# Fitting a nanobody to a muconolactone isomerase domain

The starting design is a 122-residue nanobody that sits against the helices and adjoining loops of its target, a muconolactone isomerase domain-containing protein from Hymenobacter. Every structure here is a model, and every gain, loss or tie is a computational estimate rather than a measurement.

Target sequence: MTLRLPEYFDEGFMALIPAHRTFVNQLMEEGAVEVYAISADRSRGWITMNGASSEEVRAVVELLPLYRYFRQVEIDELFLFDSTASRFPRISLN

Starting nanobody: QVQLVETGGGLVQAGGSLRLSCAASGNIARFDVLGWYRQAPGKQRELVAAILYPGFRLYADSVQGRFTISRDNAKNAVYLQMNSLTPEDTAVYFCNALHFAFRRYGKFRSYWGQGTQVTVSS

Here is the predicted structure of the unmutated complex.
Amino acid sequence: MTLRLPEYFDEGFMALIPAHRTFVNQLMEEGAVEVYAISADRSRGWITMNGASSEEVRAVVELLPLYRYFRQVEIDELFLFDSTASRFPRISLN
Amino acid sequence: QVQLVETGGGLVQAGGSLRLSCAASGNIARFDVLGWYRQAPGKQRELVAAILYPGFRLYADSVQGRFTISRDNAKNAVYLQMNSLTPEDTAVYFCNALHFAFRRYGKFRSYWGQGTQVTVSS
């Protein structure tokens, strides 16, 4: 998933950060979220998720406390995901 | 195997109130998310309200301040108090329970009720 954040973070946004971090951390502990990244200027974000279907992933994305502030949300199914931090069974291209 | 059954729907005049109940056949304390969704004719299902851990309540913008989600673990029930209803709230309301079991099952475990109709007349 890729997303854009608002130019300014109001008090409503700031108040949701603890709940949002708690929910994302639970998803990471369960292995449903692999990567959670925010750009240095805080304008963009990337969340890499595991799921049985795109419908399942979309339903969970809509439960994220900060989802109401996300802009230009794009969810793509990945053919290949590889990371130096962890590796999962995948269809090998080698 | 958890079954969810919604009750409390019906016909109500605009400005009125309803309380929806969702009875679970299993222990709701084990679920990570408990929620209410709705689907109006010809529209996609949308989130209305959810209870996240540790009890954080999330609401759709269109219902904020009018609807209240709650749970009663002793009764194995989830509730949606709906106040100041408008015709735009007319929909089938579904109860949902979500368990984070991705590591065990490779997917979330999601359970849905059959829905209850809410109709708000002008």
């Amino acid at each position: 998933m890729t997303l854009r954040l608002p130019e300014y973070f109001d008090e409503g946004f700031m108040a949701l950060i603890p709940a949002h971090r708690t929910f994302v951390n639970q998803l990471m502990e369960e292995g449903a979220v692999e990567v959670y990244a925010i750009s240095a200027d805080r304008s963009r974000g990337w969340i890499t998720m595991n799921g049985a279907s795109s419908e399942e992933v979309r339903a969970v994305v809509e439960l994220l406390p900060l989802y109401r502030y996300f802009r230009q949300v794009e969810i793509d199914e990945l053919f290949l995901f590889d990371s130096t931090a962890s590796r999962f069974p995948r269809i090998s291209l080698n | 195997q958890v079954q969810l059954v919604e009750t409390g729907g019906g016909l109500v005049q605009a400005g009125g109130s309803l309380r929806l109940s969702c009875a679970a056949s299993g222990n709701i304390a084990r679920f990570d998310v408990l929620g209410w969704y709705r689907q109006a004719p010809g529209k996609q299902r949308e989130l209305v309200a959810a209870i996240l851990y540790p009890g954080f309540r999330l609401y759709a913008d269109s219902v904020q301040g009018r609807f209240t989600i709650s749970r009663d673990n002793a009764k194995n029930a989830v509730y949606l108090q709906m106040n100041s209803l408008t015709p735009e709230d007319t929909a089938v309301y579904f109860c949902n329970a979500l368990h984070f079991a991705f590591r065990r099952y490779g997917k979330f475990r999601s359970y849905w009720g059959q829905g209850t109709q809410v109709t708000v007349s002008s």

Numbering runs sequentially along each chain, without an antibody scheme. The binder's Val33 (CDR1), Leu47 (framework), and Leu52, Phe56 and Leu58 (CDR2) cover a hydrophobic patch formed by target Leu16, Ala19, Phe23, Leu63 and Pro65. Framework Asp61 makes a salt bridge with target Arg68. CDR3 lies across target residues 23 to 32 and reaches Asn50, Glu56 and Val60.

Each candidate carries a pair of binder edits and is compared with the incumbent, the best design so far.

## CDR3 and the edge of the hydrophobic patch

What does L98K/K107R do? In CDR3, Leu98 only grazes target Leu63, while Lys107 rests on target Ala52. The pair is predicted to be advantageous and becomes the incumbent. Lys98 packs against Leu63, plausibly using the hydrocarbon part of its long side chain, and Arg107 lightly touches Ala52 and Glu56. Binder Asp32 also gains a hydrogen bond to target Gln26. Either edit could be responsible.

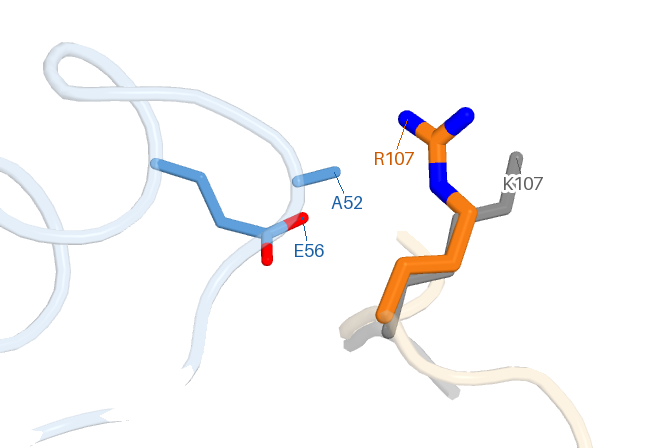
K107R beside target Ala52 and Glu56, with the old side chain gray, the new one orange and target residues blue. The close-ups each come from a single predicted structure, whose polar contacts are dashed; the text goes by what most predictions agree on, which may be fewer bonds.

How does F102L/R103K fare? Phe102 spreads over target Glu30, Gly31, Ala32, Asn50 and Gly51, and Arg103 packs on Glu30 with a backbone-to-backbone hydrogen bond. This candidate ranks lower. Leu102 no longer reaches Glu30 or Gly51, Lys103 only brushes Glu30, and binder Phe108 loses its backbone hydrogen bond to target Glu56. Smaller side chains may cover this shallow surface less well.

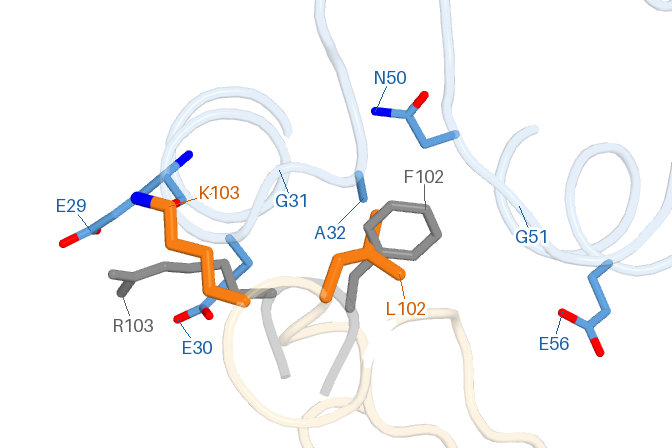
F102L/R103K near target Glu30, Gly31, Ala32, Asn50 and Gly51.

What about L52I/R104E? Leu52 in CDR2 sits on target Phe23, Leu63 and Pro65, while Arg104 in CDR3 has no lasting contact. The edits are predicted to be tolerated, with no clear gain, so the incumbent stays. Isoleucine, of the same size as leucine, keeps the same partners. The charge reversal probably matters little because Glu104 also stays off the target.

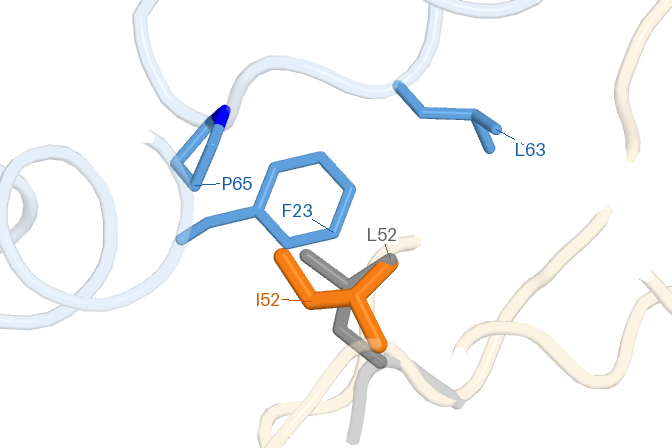
L52I against target Phe23, Leu63 and Pro65.

Does F102Y/F108L change the picture? Phe102 covers the target loops at Gly31 and Asn50. Phe108 packs on target Leu27, Ala32, Glu56 and Val60, with a backbone hydrogen bond to Glu56. Computed binding goes up, and both edits are carried forward. Tyr102 lies on Gly31, Ala32 and Asn50, while Leu108 keeps just the packing and hydrogen bond at Glu56. The footprint shrinks, so the contacts do not explain the gain.

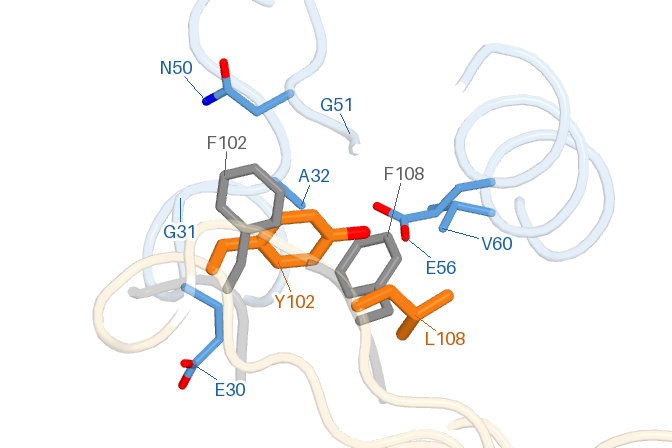
F102Y/F108L with target Gly31, Ala32, Asn50, Glu56 and Val60.

## Around target Phe23 and Glu30

What follows from L52F/F100V? Leu52 contacts target Phe23, Leu63 and Pro65, and Phe100 in CDR3 lies along target Phe23, Gln26, Leu27 and Glu30. The pair is predicted to be severely damaging, and no reliable binding arrangement emerges. A ring at 52 may crowd the patch, or valine at 100 may leave a gap against the helix.

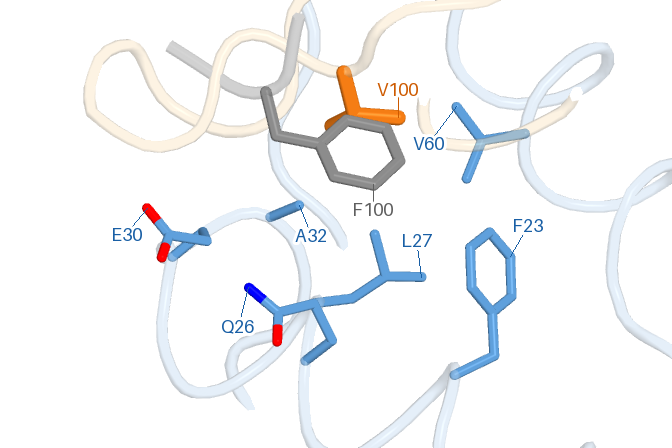
F100V with target Phe23, Gln26, Leu27 and Glu30.

How does CDR1 respond to D32H/V33L? Asp32 hydrogen-bonds to target Gln26, and Val33 packs on target Phe23 and Leu63. This candidate ranks far lower. His32 gives up the hydrogen bond and leans on target Glu30, while Leu33 keeps only Leu63. Binder Leu52 also loses Leu63, which suggests that the longer side chain at 33 disturbs its neighbors.

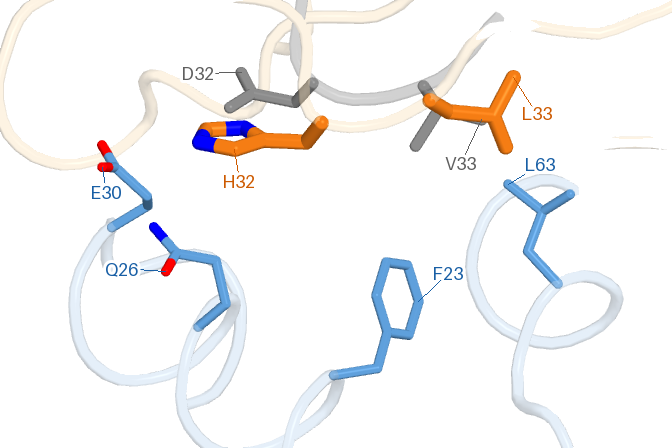
D32H/V33L near target Phe23, Gln26, Glu30 and Leu63.

And V33L/R103V? Val33 again starts on target Phe23 and Leu63, with Arg103 against target Glu30. Computed binding goes down sharply, and the model cannot place the binder with confidence. Leu33 is common to both of these setbacks, but a short, branched valine beside an acidic residue is also a plausible cause.

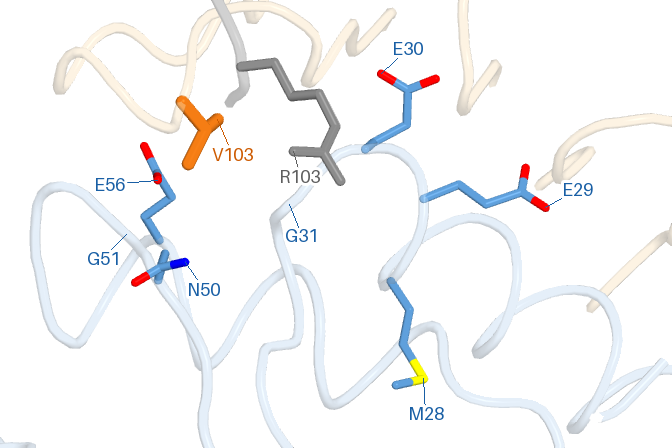
R103V laid onto the earlier design's pose, near target Glu29, Glu30 and Gly31.

## CDR3 and the target's Glu56 side

What comes of H99R/R109L? Neither His99 nor Arg109, both in CDR3, holds a steady contact with the target. The candidate is expected to be a stronger binder and takes over as incumbent. Arg99 and Leu109 make no steady contact either, so the interface offers no direct explanation. An effect on the loop's shape is one possibility.

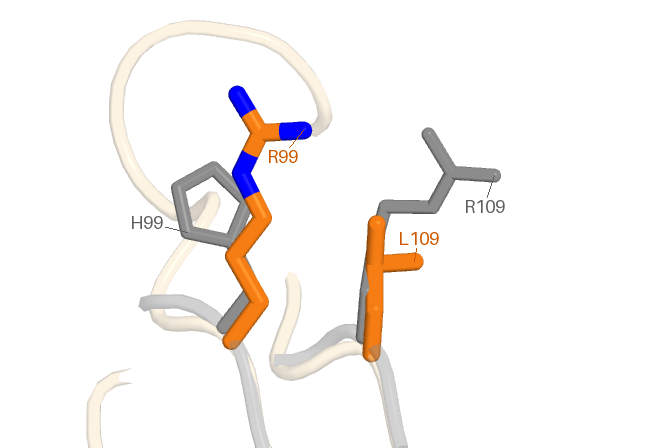
H99R/R109L, with no target residue close enough to be drawn.

Where does Y53A/L108M land? Tyr53 in CDR2 skims target Gln26, and Leu108 packs on target Glu56 with its backbone hydrogen bond. It ranks about level and is not adopted. Ala53 faintly touches target Thr22 and Gln26, while Met108 keeps the Glu56 interactions and adds Val60. The ring at 53 seems dispensable, and methionine appears a fair substitute for leucine.

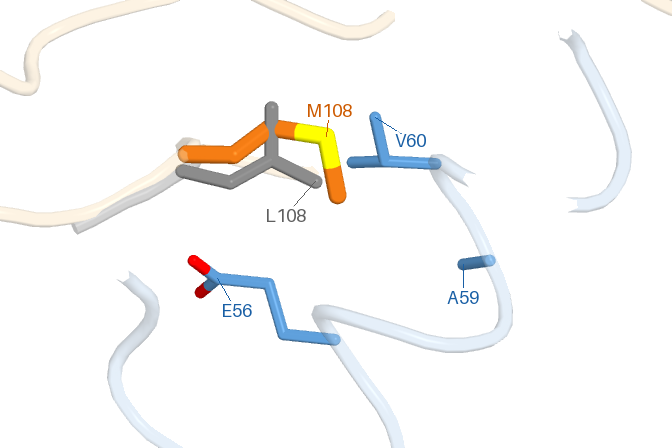
L108M beside target Glu56, Ala59 and Val60.

What is the effect of Y102W/L108K? Tyr102 now rests on target Gly31 and Ala32, and Leu108 holds target Glu56. The pair is predicted to weaken binding greatly. Trp102 extends to Asn50 and Gly51 and makes a backbone hydrogen bond with Glu30. However, Lys108 loses the backbone bond to Glu56, and the salt bridge that binder Arg107 makes to Glu56 in the incumbent disappears. That loss may outweigh the broader coverage.

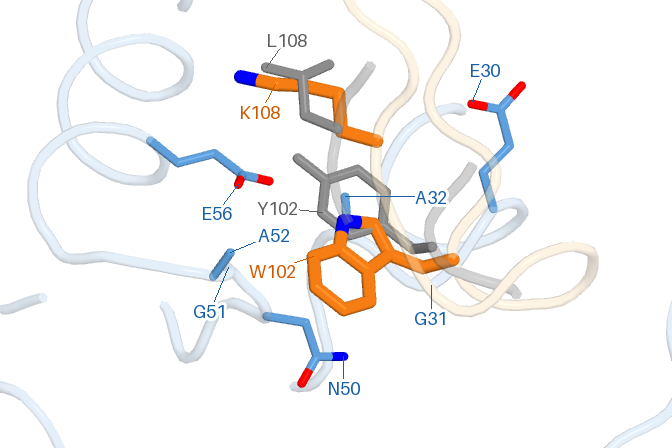
Y102W/L108K among target Glu30, Gly31, Ala32, Asn50, Gly51 and Glu56.

Does G106D/R107K matter? Gly106 has no stable contact, whereas Arg107 packs on target Ala52 and pairs with Glu56. Computed binding goes down. Asp106 stays off the target, and Lys107 hardly reaches Glu56. Arginine's longer reach and broad charged group may suit this bridge, though replacing a flexible glycine with an acid could also unsettle the loop.

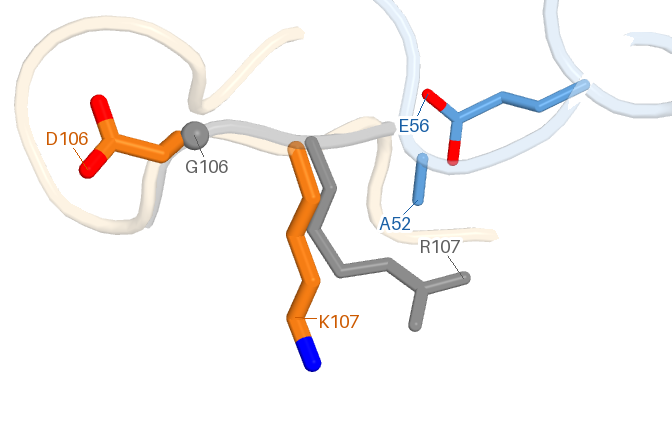
G106D/R107K near target Ala52 and Glu56.

## Along the target helix from Thr22 to Glu30

How does CDR2 take Y53A/P54G? Tyr53 and Pro54 make only glancing contact with target Gln26 and Thr22, respectively. Computed binding is essentially unchanged, and the incumbent stays. Ala53 still brushes Gln26, while Gly54 has no steady contact. These positions probably contribute little to the interface.

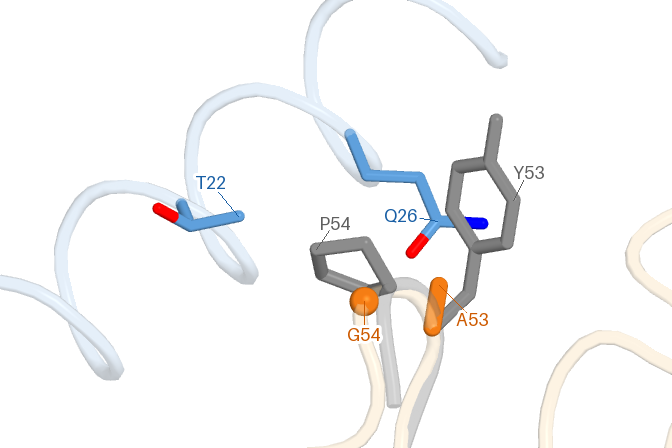
Y53A/P54G near target Thr22 and Gln26.

What happens with F100Y/R103S? Phe100 packs on target Phe23, Gln26, Leu27 and Glu30, while Arg103 lies on Glu30 and hydrogen-bonds to the backbone of Glu29. The candidate is expected to be a much weaker binder, with no trustworthy placement on the target. The added hydroxyl may fit poorly at 100, and serine is probably too short to do arginine's job.

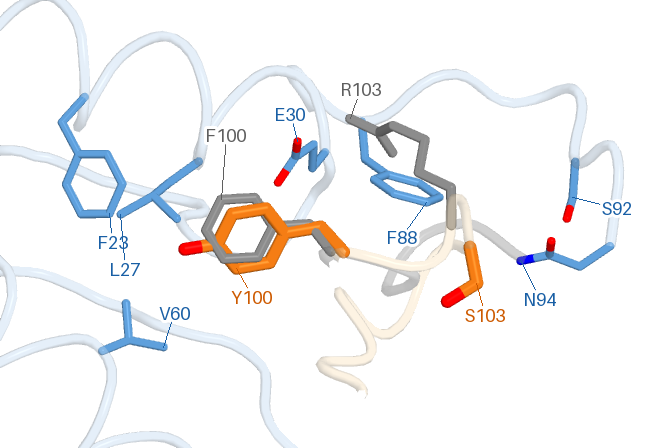
F100Y/R103S with target residues including Phe23, Leu27, Glu30 and Val60.

What about L58F/R103W? Leu58 in CDR2 touches target Leu63, and Arg103 engages target Glu29 and Glu30. This pair ranks far lower, and its position on the target is uncertain. Either bulky ring could be hard to accommodate, but there are no dependable contacts to show which.

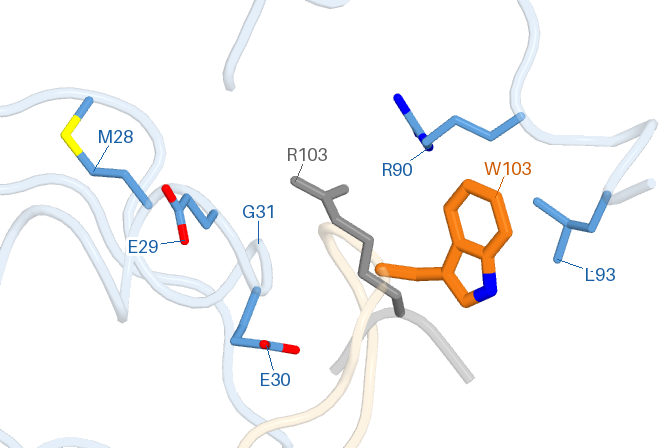
R103W with target Met28, Glu29, Glu30 and Gly31.

How does P54M/F100Y compare? Pro54 grazes target Thr22, and Phe100 spans the helix from target Phe23 to Glu30. The edits are predicted to be highly damaging. Met54 still only grazes Thr22, but Tyr100 leaves Phe23 and Gln26, keeps Leu27 and Glu30, and picks up Val60. Binder Arg107 and Leu108 lose their salt bridge and hydrogen bond to target Glu56. A ring shifting to accommodate its hydroxyl could be displacing the rest of CDR3.

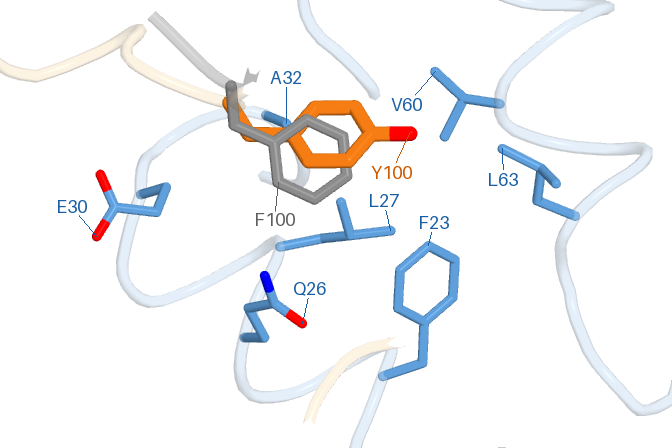
F100Y amid target Phe23, Gln26, Leu27, Glu30 and Val60.

## CDR3, the acidic patch and target Leu63

What does R103Y/R107N bring? Arg103 works on target Glu29 and Glu30, and Arg107 on target Ala52 and Glu56. Computed binding goes down steeply. Tyr103 packs on Glu29, Glu30 and Gly31, with a backbone hydrogen bond to Glu30, but Asn107 has no steady contact. Losing the salt bridge is a likely contributor, as is removing two positive charges from beside an acidic surface.

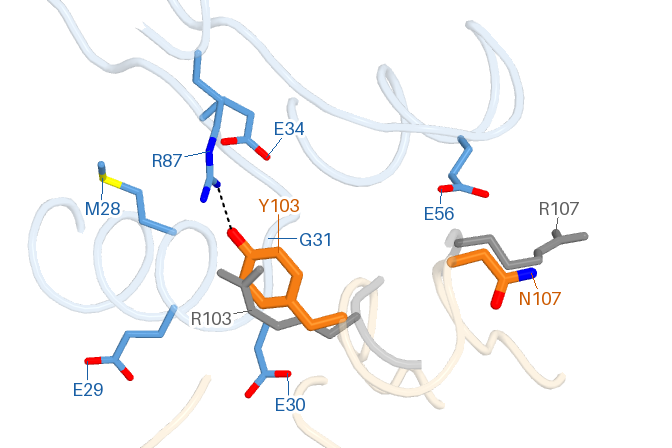
R103Y/R107N near target Glu29, Glu30, Gly31 and Glu56.

And L58F/F100Y together? Leu58 sits on target Leu63, and Phe100 on target Phe23, Gln26, Leu27 and Glu30. The combination is predicted to weaken binding drastically, and the model finds no convincing arrangement. Tyr100 has now accompanied large drops with three different partners, which implicates it. Phe58 has appeared only alongside other suspect edits, so its own effect is unclear.

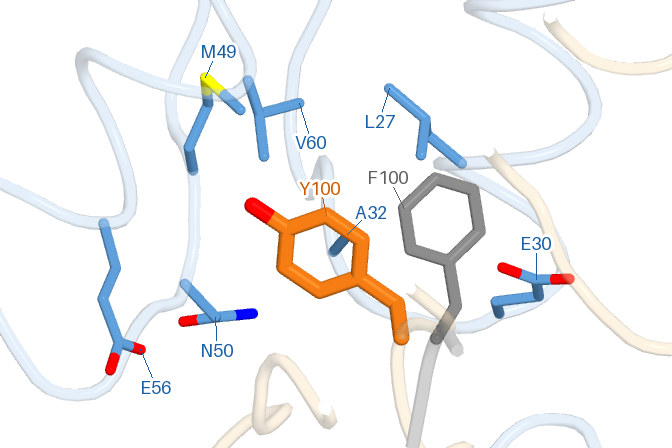
F100Y with target Leu27, Glu30, Ala32 and Val60.

How does K98Y/R103Y turn out? Lys98 packs on target Leu63, and Arg103 packs on target Glu30 while bonding to the Glu29 backbone. The pair is predicted to be tolerated, though it does not displace the incumbent. Tyr98 keeps Leu63, and Tyr103 keeps both interactions and adds Gly31. Binder Tyr53 gains target Thr22 and Phe23, while binder Asp32 loses its bond to Gln26. Position 103 can apparently do without a charge here, which points toward R107N as the larger problem in the earlier Tyr103 candidate.

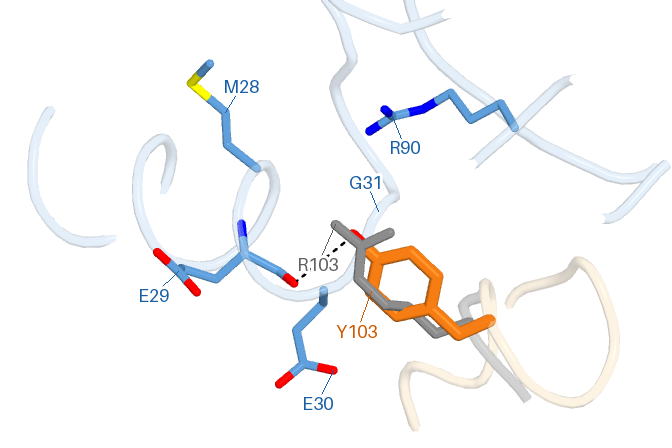
R103Y beside target Glu29, Glu30 and Gly31.

What does Y102L/R103V do? Tyr102 covers target Gly31 and Ala32, next to Arg103 on target Glu29 and Glu30. The candidate ranks far lower. Leu102 has no lasting contact, Val103 moves onto Ala32, and binder Arg107 and Leu108 lose their polar links to target Glu56. The smaller side chains seem unable to keep the loop seated.

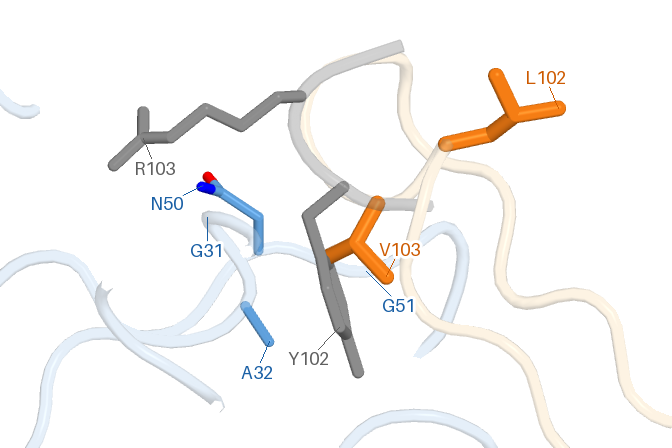
Y102L/R103V near target Gly31, Ala32, Asn50 and Gly51, with the old binder laid onto the new pose.

## What this target wants from a binder

The best design overall carries L98K/H99R/F102Y/K107R/F108L/R109L, all in CDR3. It ranks far higher than the start, although its predicted interface is only moderately confident.

Final nanobody: QVQLVETGGGLVQAGGSLRLSCAASGNIARFDVLGWYRQAPGKQRELVAAILYPGFRLYADSVQGRFTISRDNAKNAVYLQMNSLTPEDTAVYFCNAKRFAYRRYGRLLSYWGQGTQVTVSS

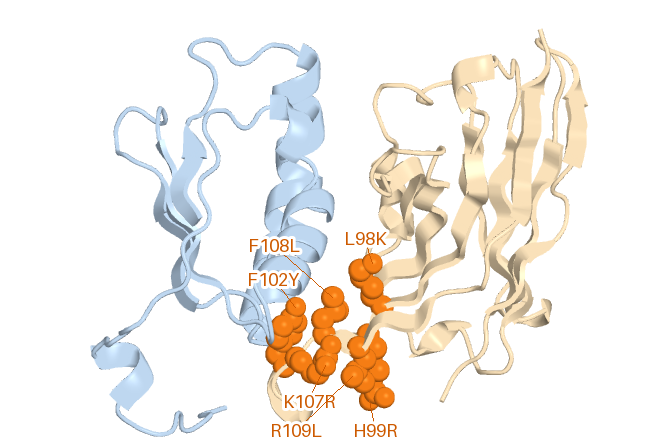
The final complex, with the target pale blue, the binder pale orange and side chains that differ from the start as orange spheres.

Because edits came in pairs, single-position preferences are inferences. On the hydrophobic patch around target Phe23, Leu63 and Pro65, the predictions favor modest aliphatic side chains: valine at binder position 33, leucine or isoleucine at 52, and leucine at 58. Lysine or tyrosine at 98 can also cover Leu63. Binder Leu47, Phe56 and the Asp61 salt bridge to target Arg68 persist, but were never varied.

In CDR3, the predictions favor phenylalanine at 100 against the target helix, and tyrosine or phenylalanine at 102 over target Gly31 and Ala32. Position 103 suits arginine, or in one setting tyrosine, both able to hydrogen-bond to the target's Glu29 backbone. Target Glu56 is best served by arginine at 107 and leucine or methionine at 108. Binder Arg99 and Leu109 are favored as a pair without steady contact, while 53, 54 and 104 look permissive.

The predictions argue against enlarging the binder's residues on the hydrophobic patch at 33, 52 or 58, against tyrosine or valine at 100, and against leucine at 102 or short side chains at 103. They also disfavor edits that break CDR3's hold on target Glu56, even when contacts grow elsewhere.